Side-chain replacements in a nanobody against a GIY-YIG domain protein

A surface that mixes hydrocarbon with charges of both signs poses a chemical problem: a binder must cover the nonpolar groups without stranding the polar ones away from water. The site considered here, on a GIY-YIG domain-containing protein from the bacterial candidate phyla, was such a surface. All structures were predicted, and each effect on binding was calculated from them rather than measured.

Target sequence: MPFVYILKSLKDGRYYIGSTINIQQRLKSHQDGYNHSTKRMGRLELVLYQEYDTIQKARKIEIKLKRLKRHDYIDKIVKDGHINIRP

Starting nanobody sequence: EVQLVESGGGLVQAGGSLGLSCSASGLTISDYLMGWYRQAPGKQREFVARIYRDGSTDYADTVKGRFTISRDNAKNTVYLQMNSLKPEDTAVYYCSSLGQSVENYWGQGTLVTVSS

A model of the two together, with the target as the first chain:
């Protein structure tokens, strides 16, 4: 099942945004320190996940979230508990 | 079986204070991102406060300075102290837990009514 997910570094408050078809395996990889993008971010907290119909939609949302380049925009989405950005 | 049970809701006048509790069983709250959300009639559920596994906290802008989330890991209980209450704070308040492996549990909610 396709998901977009957001992790927060509790060390410095930075967000990591990802998408996957196998969220359990992907989260385990982050937690075990096997993900190169996040292994230097310290302790990570899953703060949001949202299911999508297709991986193509999930990746499009991931790209849009990354393009915001604004911590405060991601922070509001995480606090709202859902992503309402449109393609 | 995981259960989150909220208590402490009731009727309070504007400017007053109220403390909510969320008693957890079937999970250890220190392993979860714990939080409070609220839903007023006819509105979407909105974020109020959260406490991360390391004890740090976040708040909605509308409640900053008035509300405090805390927890007692020994009692497996999360709290929300609400001060300087306004009629706009009237809602059903829900305790939430977010596991680090896509598991999410909610309580049944407790009603807070703030009269003017």
């Amino acid at each position: 099942m396709p998901f977009v997910y957001i992790l927060k570094s509790l060390k410095d408050g930075r967000y990591y945004i990802g998408s996957t078809i196998n969220i359990q395996q992907r989260l385990k990889s982050h937690q075990d320190g096997y993900n190169h993008s996040t292994k230097r971010m310290g302790r990570l907290e899953l703060v949001l996940y949202q299911e999508y119909d297709t991986i193509q939609k999930a990746r499009k949302i991931e790209i849009k979230l990354k393009r915001l380049k604004r911590h405060d925009y991601i922070d509001k989405i995480v606090k709202d508990g859902h992503i309402n950005i449109r393609p | 079986e995981v259960q989150l049970v909220e208590s402490g809701g009731g009727l309070v006048q504007a400017g007053g204070s109220l403390g909510l509790s969320c008693s957890a069983s079937g999970l250890t709250i220190s392993d979860y991102l714990m939080g409070w959300y609220r839903q007023a009639p006819g509105k979407q559920r909105e974020f109020v406060a959260r406490i991360y596994r390391d004890g740090s906290t976040d708040y909605a802008d509308t409640v900053k300075g008035r509300f405090t989330i805390s927890r007692d890991n020994a009692k497996n209980t999360v709290y929300l102290q609400m001060n300087s209450l306004k009629p706009e704070d009237t809602a059903v308040y829900y305790c939430s837990s977010l596991g680090q492996s896509v598991e999410n549990y909610w309580g049944q909610g407790t009603l807070v009514t703030v009269s003017s």

Residues were numbered sequentially along each chain, without an antibody numbering scheme. The nanobody's CDR1 and CDR2 loops met the target around the strand residues Lys8, Glu45 and Val47, while CDR3 reached Leu46, Tyr49 and the helix bearing Ile23. Each mutant was made from, and compared with, the current lead, initially the starting design. Every replacement was in the nanobody.

1. With asparagine in place of Tyr52 in CDR2, predicted binding was greatly reduced. The tyrosine had lain against target Lys8, Leu10 and Glu45 and hydrogen-bonded to Lys8. The mutant could not be placed reliably, suggesting that a small amide covered this patch too poorly.

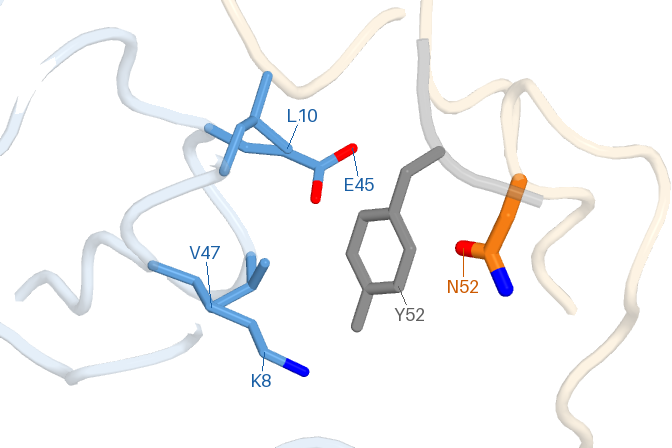
Asparagine in place of Tyr52 beside Lys8, Leu10, Glu45 and Val47, with the old side chain gray, the new one orange and target residues blue. Each close-up shows one of several predicted models, with close polar atoms joined by dashes; the text goes by what most predictions agree on, which may be fewer bonds.

2. Valine in place of Gly99 and tryptophan in place of Glu103, both in CDR3, were strongly disfavored by the calculation. The original residues had only grazed target Leu46 and Tyr49, so lost contacts did not explain why the pose became uncertain.

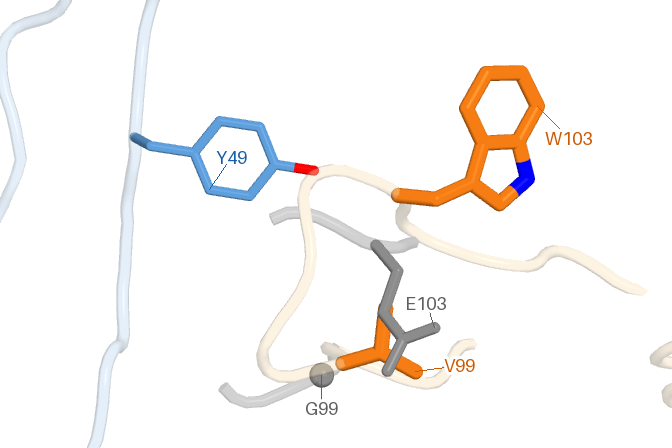
Trp103 and Val99 near target Tyr49, superposed on the lead's pose.

3. Asparagine in place of Arg53 and tryptophan in place of Tyr59, in CDR2, were computed to be highly unfavorable. Arg53 had formed a salt bridge with target Glu45, and Tyr59 a backbone hydrogen bond to Lys79. No dependable complex emerged, and either replacement could have been responsible.

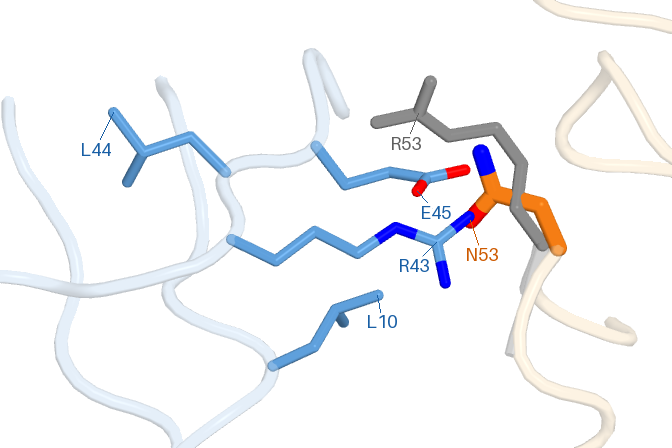
Asn53 superposed on the lead's pose, beside target Leu10, Arg43, Leu44 and Glu45.

4. Predicted binding fell sharply with aspartate in place of Leu33 (CDR1), arginine in place of Tyr52 and lysine in place of Asp54 (CDR2). These positions had covered target Glu45, Val47 and Leu10. The pose was unresolved, but Asp33 might have faced a like charge in Glu45, and Arg52 another in Lys8.

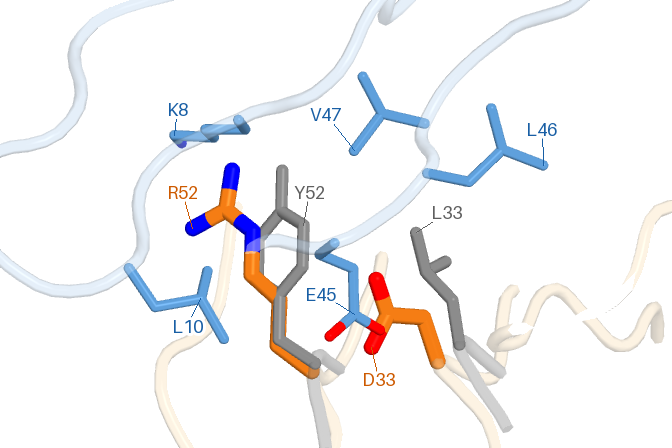
Arg52 and Asp33 overlaid on the lead's pose, near target Lys8, Glu45 and Val47.

5. The calculation strongly disfavored phenylalanine in place of both Tyr32 (CDR1) and Arg50 (CDR2), together with lysine in place of Arg53. Tyr32 had been peripheral, whereas Arg50 had hydrogen-bonded to the backbone of target Val78, which a phenyl ring cannot do. Keeping a positive charge at 53 did not suffice for a credible pose.

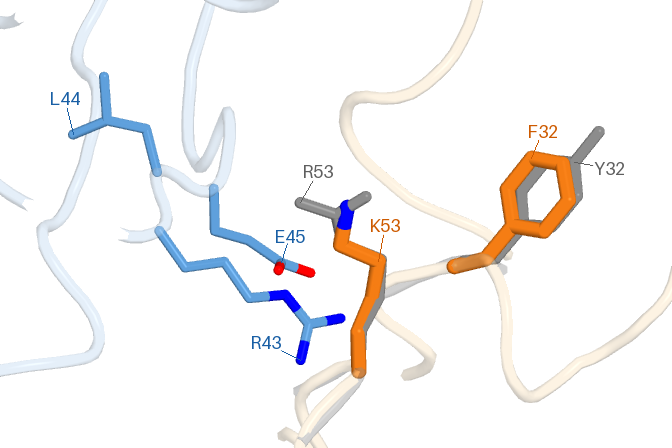
Lys53 and Phe32 on the lead's pose, with target Arg43, Leu44 and Glu45.

6. Asparagine in place of Leu33, glutamate in place of Asp54 and isoleucine in place of Val102 (CDR3) greatly reduced predicted binding. Leu33 had rested on target Glu45 and Val47, Asp54 on Leu10, and Val102 on Ile23 and Tyr49. The loss of hydrocarbon at 33 was one possible cause, although the model was too uncertain to show it.

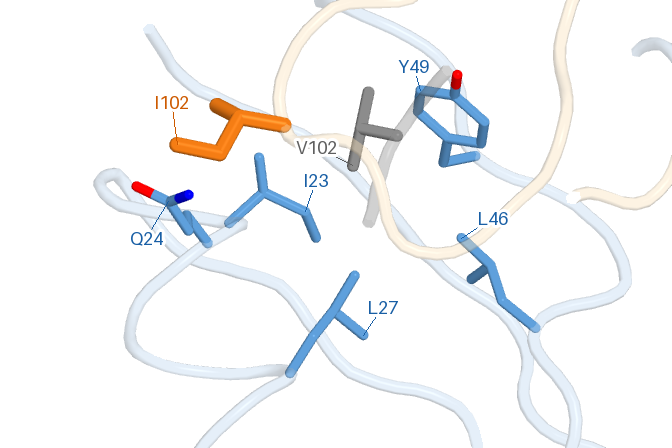
Ile102 among target Ile23, Gln24, Leu27, Leu46 and Tyr49.

7. Isoleucine in place of Arg53, threonine in place of Tyr59 and histidine in place of Leu98 (CDR3) were computed to be very unfavorable. Isoleucine could not pair with target Glu45, and histidine brought polarity where leucine had covered Leu46, Val47 and Tyr49. No trustworthy pose was found.

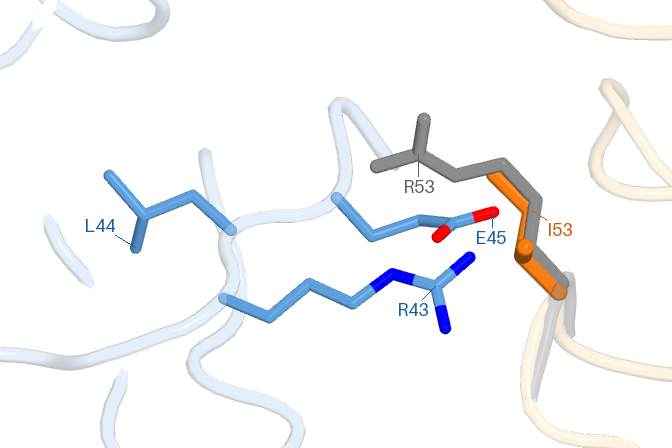
Ile53 superposed on the lead's pose, near target Arg43, Leu44 and Glu45.

8. With tryptophan in place of Arg50 and threonine in place of Val102, predicted binding was much reduced. The mutant had no well-defined placement. Threonine resembles valine in shape, but its hydroxyl may have suited target Ile23 poorly, or the indole may have disrupted the bond to Val78.

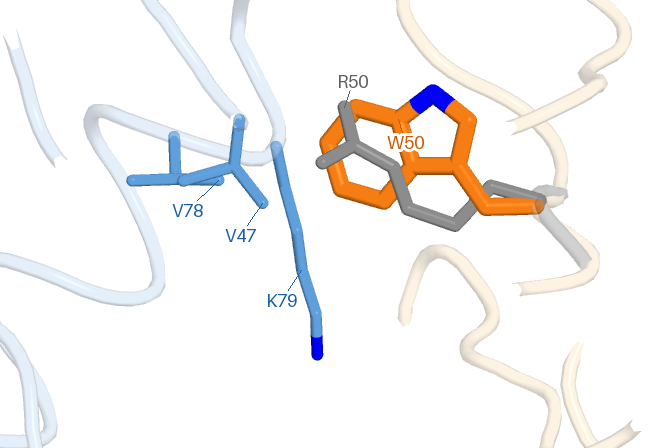
Trp50 overlaid on the lead's pose, beside target Val47, Val78 and Lys79.

9. Phenylalanine in place of Tyr32 and alanine in place of Asn104 (CDR3) were heavily disfavored by the calculation. The original residues had merely brushed target Glu45 and Tyr49, and the contacts offered no explanation for the loss of a reliable pose.

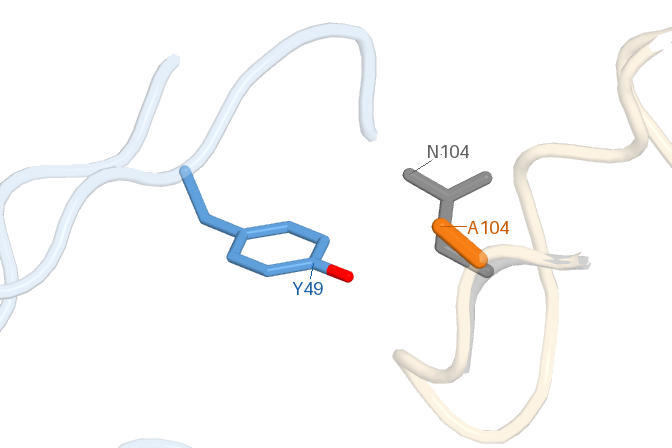
Ala104 on the lead's pose, near target Tyr49.

10. Tyrosine in place of Leu33 and arginine in place of Tyr52 lowered predicted binding steeply. Both positions had bordered target Glu45. The complex was poorly defined, perhaps through crowding at 33 or the exchange of a ring for a cation beside Lys8.

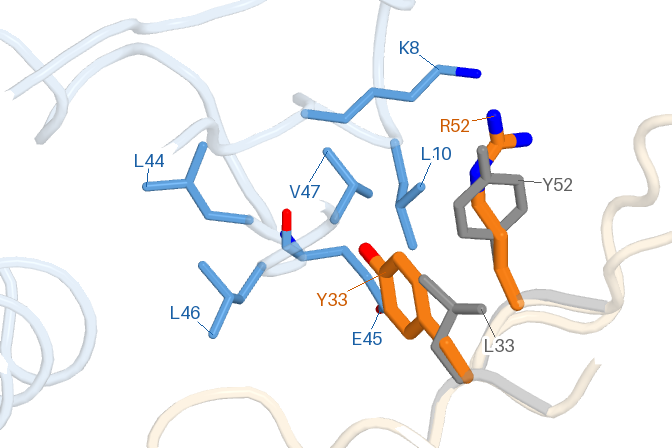
Tyr33 and Arg52 superposed on the lead's pose, around target Lys8, Glu45 and Val47.

11. Tryptophan in place of Gln100, aspartate in place of Glu103 and glutamine in place of Asn104, all in CDR3, improved predicted binding. Gln100 had contacted only target Glu45 and Leu46, whereas the indole also reached Leu7, Leu27, His30, Gln31 and Leu44. Positions 103 and 104 stayed marginal, and Tyr52 lost its hydrogen bond to Lys8. Filling a leucine-rich recess between helix and strands was the likeliest benefit, although Trp100 was not tested alone. This mutant became the current lead.

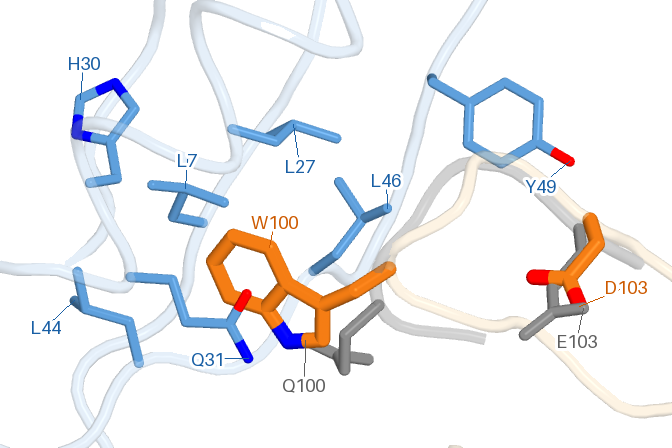
Trp100 and Asp103 with target Leu7, Leu27, His30, Gln31, Leu44, Leu46 and Tyr49.

12. Tryptophan in place of Val102 was computed to be strongly unfavorable. Valine had fitted against target Ile23 and Tyr49, with a backbone hydrogen bond to the latter. The mutant lacked a convincing pose, suggesting too little room for an indole here.

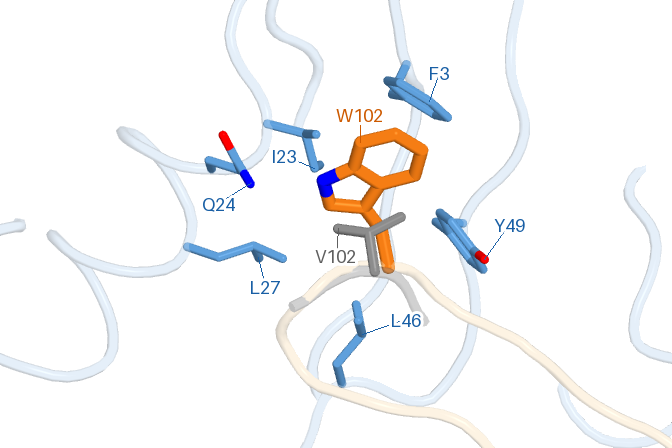
Trp102 near target Phe3, Ile23, Leu27 and Tyr49.

13. Histidine in place of Tyr52 was favored by the calculation. It gave up contact with target Lys8, Leu10 and Val47 but hydrogen-bonded to Glu45, while the neighboring Arg53 came against Leu10. Unlike asparagine, histidine offered an aromatic ring as well as a hydrogen-bond donor, which may explain the difference. His52 was carried forward.

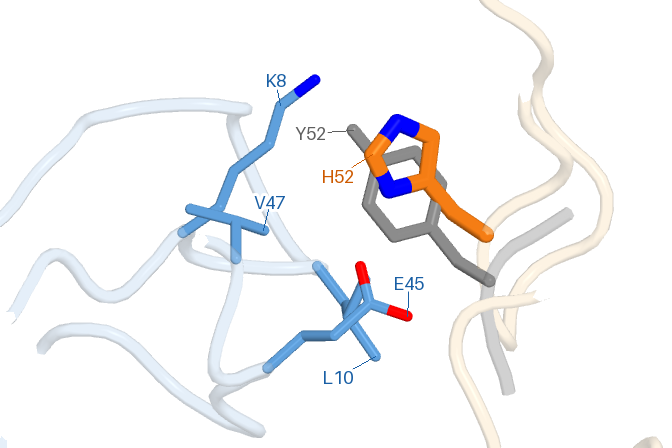
His52 beside target Lys8, Leu10, Glu45 and Val47.

14. Predicted binding was reduced by phenylalanine in place of His52 and isoleucine in place of Leu98. Phe52 traded the hydrogen bond to target Glu45 for contact with Lys8 and Leu10. Ile98 kept Tyr49 but lost Leu46 and Val47, possibly because its earlier branching fitted the strand less well. The lead was retained.

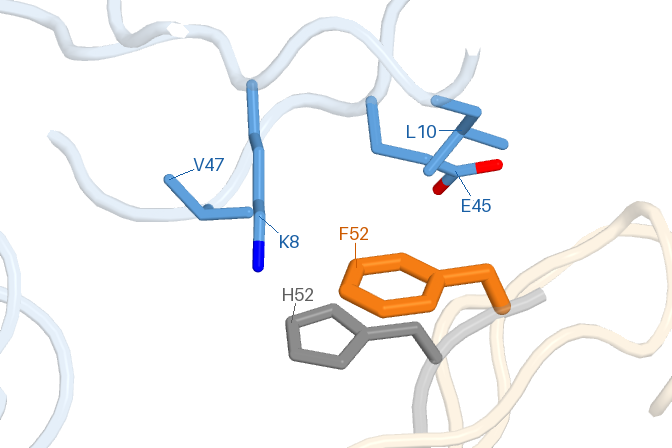
Phe52 in place of histidine, near target Lys8, Leu10, Glu45 and Val47.

15. Glutamine in place of Asp58 (CDR2), aspartate in place of Tyr59 and lysine in place of Val102 were strongly disfavored by the calculation. Asp58 had adjoined target Lys79, which Tyr59 now scarcely reached. No secure pose resulted; removing the acid beside Lys79 and putting a charge against Ile23 were both plausible costs.

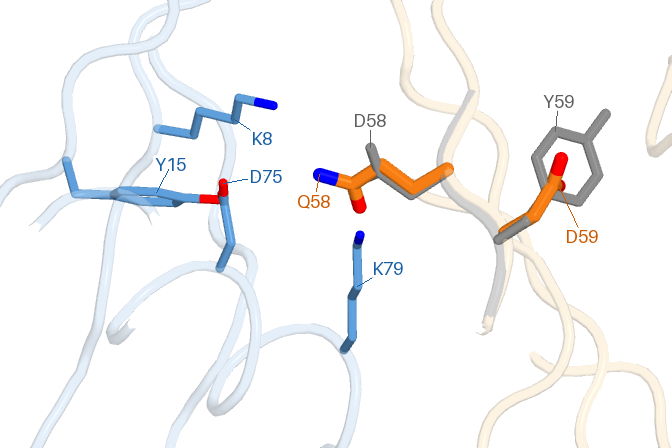
Gln58 and Asp59 overlaid on the lead's pose, with target Lys8, Tyr15, Asp75 and Lys79.

16. Glutamate in place of Leu33, tryptophan in place of Asp58 and valine in place of Leu98 greatly reduced predicted binding. Both leucines had covered target Val47, and one was now charged and the other shortened. Lys79 also lost its acidic neighbor. The uncertain model could not separate these effects.

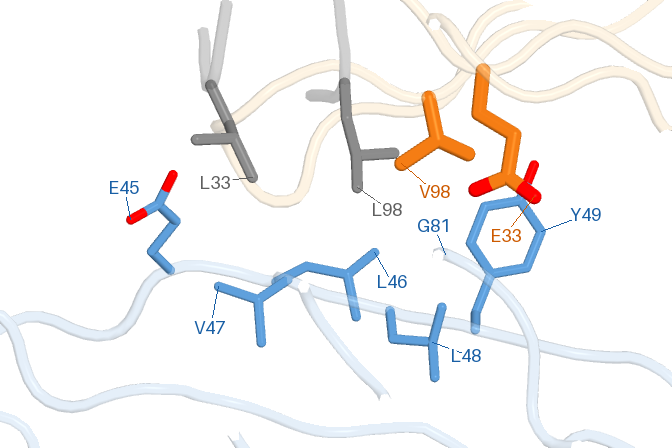
Val98 and Glu33 along target Glu45, Leu46, Val47, Leu48 and Tyr49.

17. Phenylalanine in place of His52 with threonine in place of Arg53 was computed to be favorable. Phe52 again covered target Lys8, Leu10 and Glu45. Arginine had sat near the like charge of target Arg43, whereas threonine hydrogen-bonded to both Arg43 and Glu45. Nanobody Arg50 also gained a salt bridge to Asp75 and a hydrogen bond to Tyr15. The contrast with mutant 14 suggested that Thr53 helped, that Ile98 had hurt, or both. This mutant became the current lead.

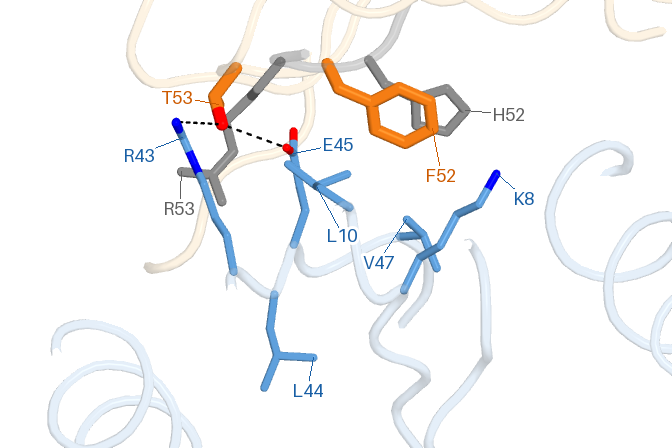
Thr53 and Phe52 with target Lys8, Leu10, Arg43 and Glu45.

18. Predicted binding dropped markedly with tyrosine in place of Phe52 and, in CDR3, leucine in place of Ser101 and phenylalanine in place of Asp103. Tyr52 kept the same partners and Phe103 gained target Ile23 and Tyr49. However, position 101 lost its backbone hydrogen bond to Gln24, and Arg50 its links to Tyr15 and Asp75. These polar losses may have outweighed the added packing.

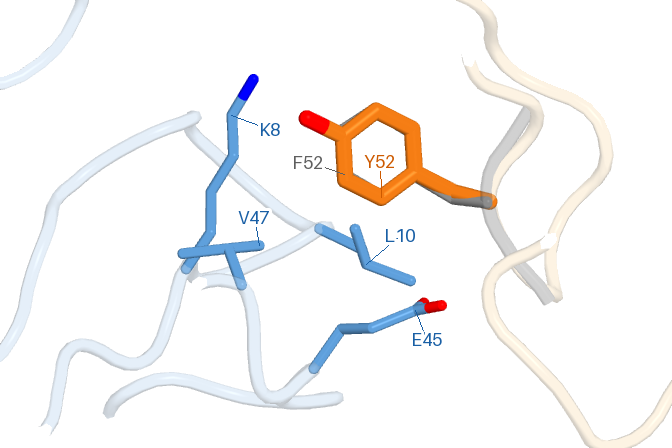
Tyr52 in place of phenylalanine, beside target Lys8, Leu10, Glu45 and Val47.

Mutant 17 was the best design, carrying Phe52, Thr53, Trp100, Asp103 and Gln104. Its predicted binding was greatly improved over the start, although the modelled interface was only moderately confident.

Final nanobody sequence: EVQLVESGGGLVQAGGSLGLSCSASGLTISDYLMGWYRQAPGKQREFVARIFTDGSTDYADTVKGRFTISRDNAKNTVYLQMNSLKPEDTAVYYCSSLGWSVDQYWGQGTLVTVSS

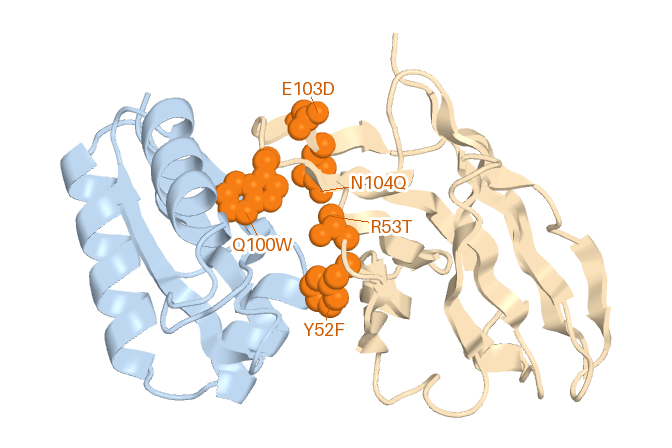
The final complex, with the target pale blue, the nanobody pale orange and the side chains that differ from the start as orange spheres.

The predictions favored a large aromatic side chain at nanobody position 100, in the target's leucine-rich recess, and an aromatic ring at 52, over Glu45. They favored leucines at 33 and 98 against Val47, and a compact valine at 102 against Ile23 and Tyr49. Around this core, the preferred design placed a small, neutral hydroxyl group at 53 between target Arg43 and Glu45, arginine at 50 opposite Asp75, and aspartate at 58 opposite Lys79. The calculation disfavored asparagine at 52 and tryptophan at 102, each tested alone. Less certainly, since the replacements came in groups, it argued against polar groups at 33, 98 and 102, arginine at 52, and aromatic residues at 50.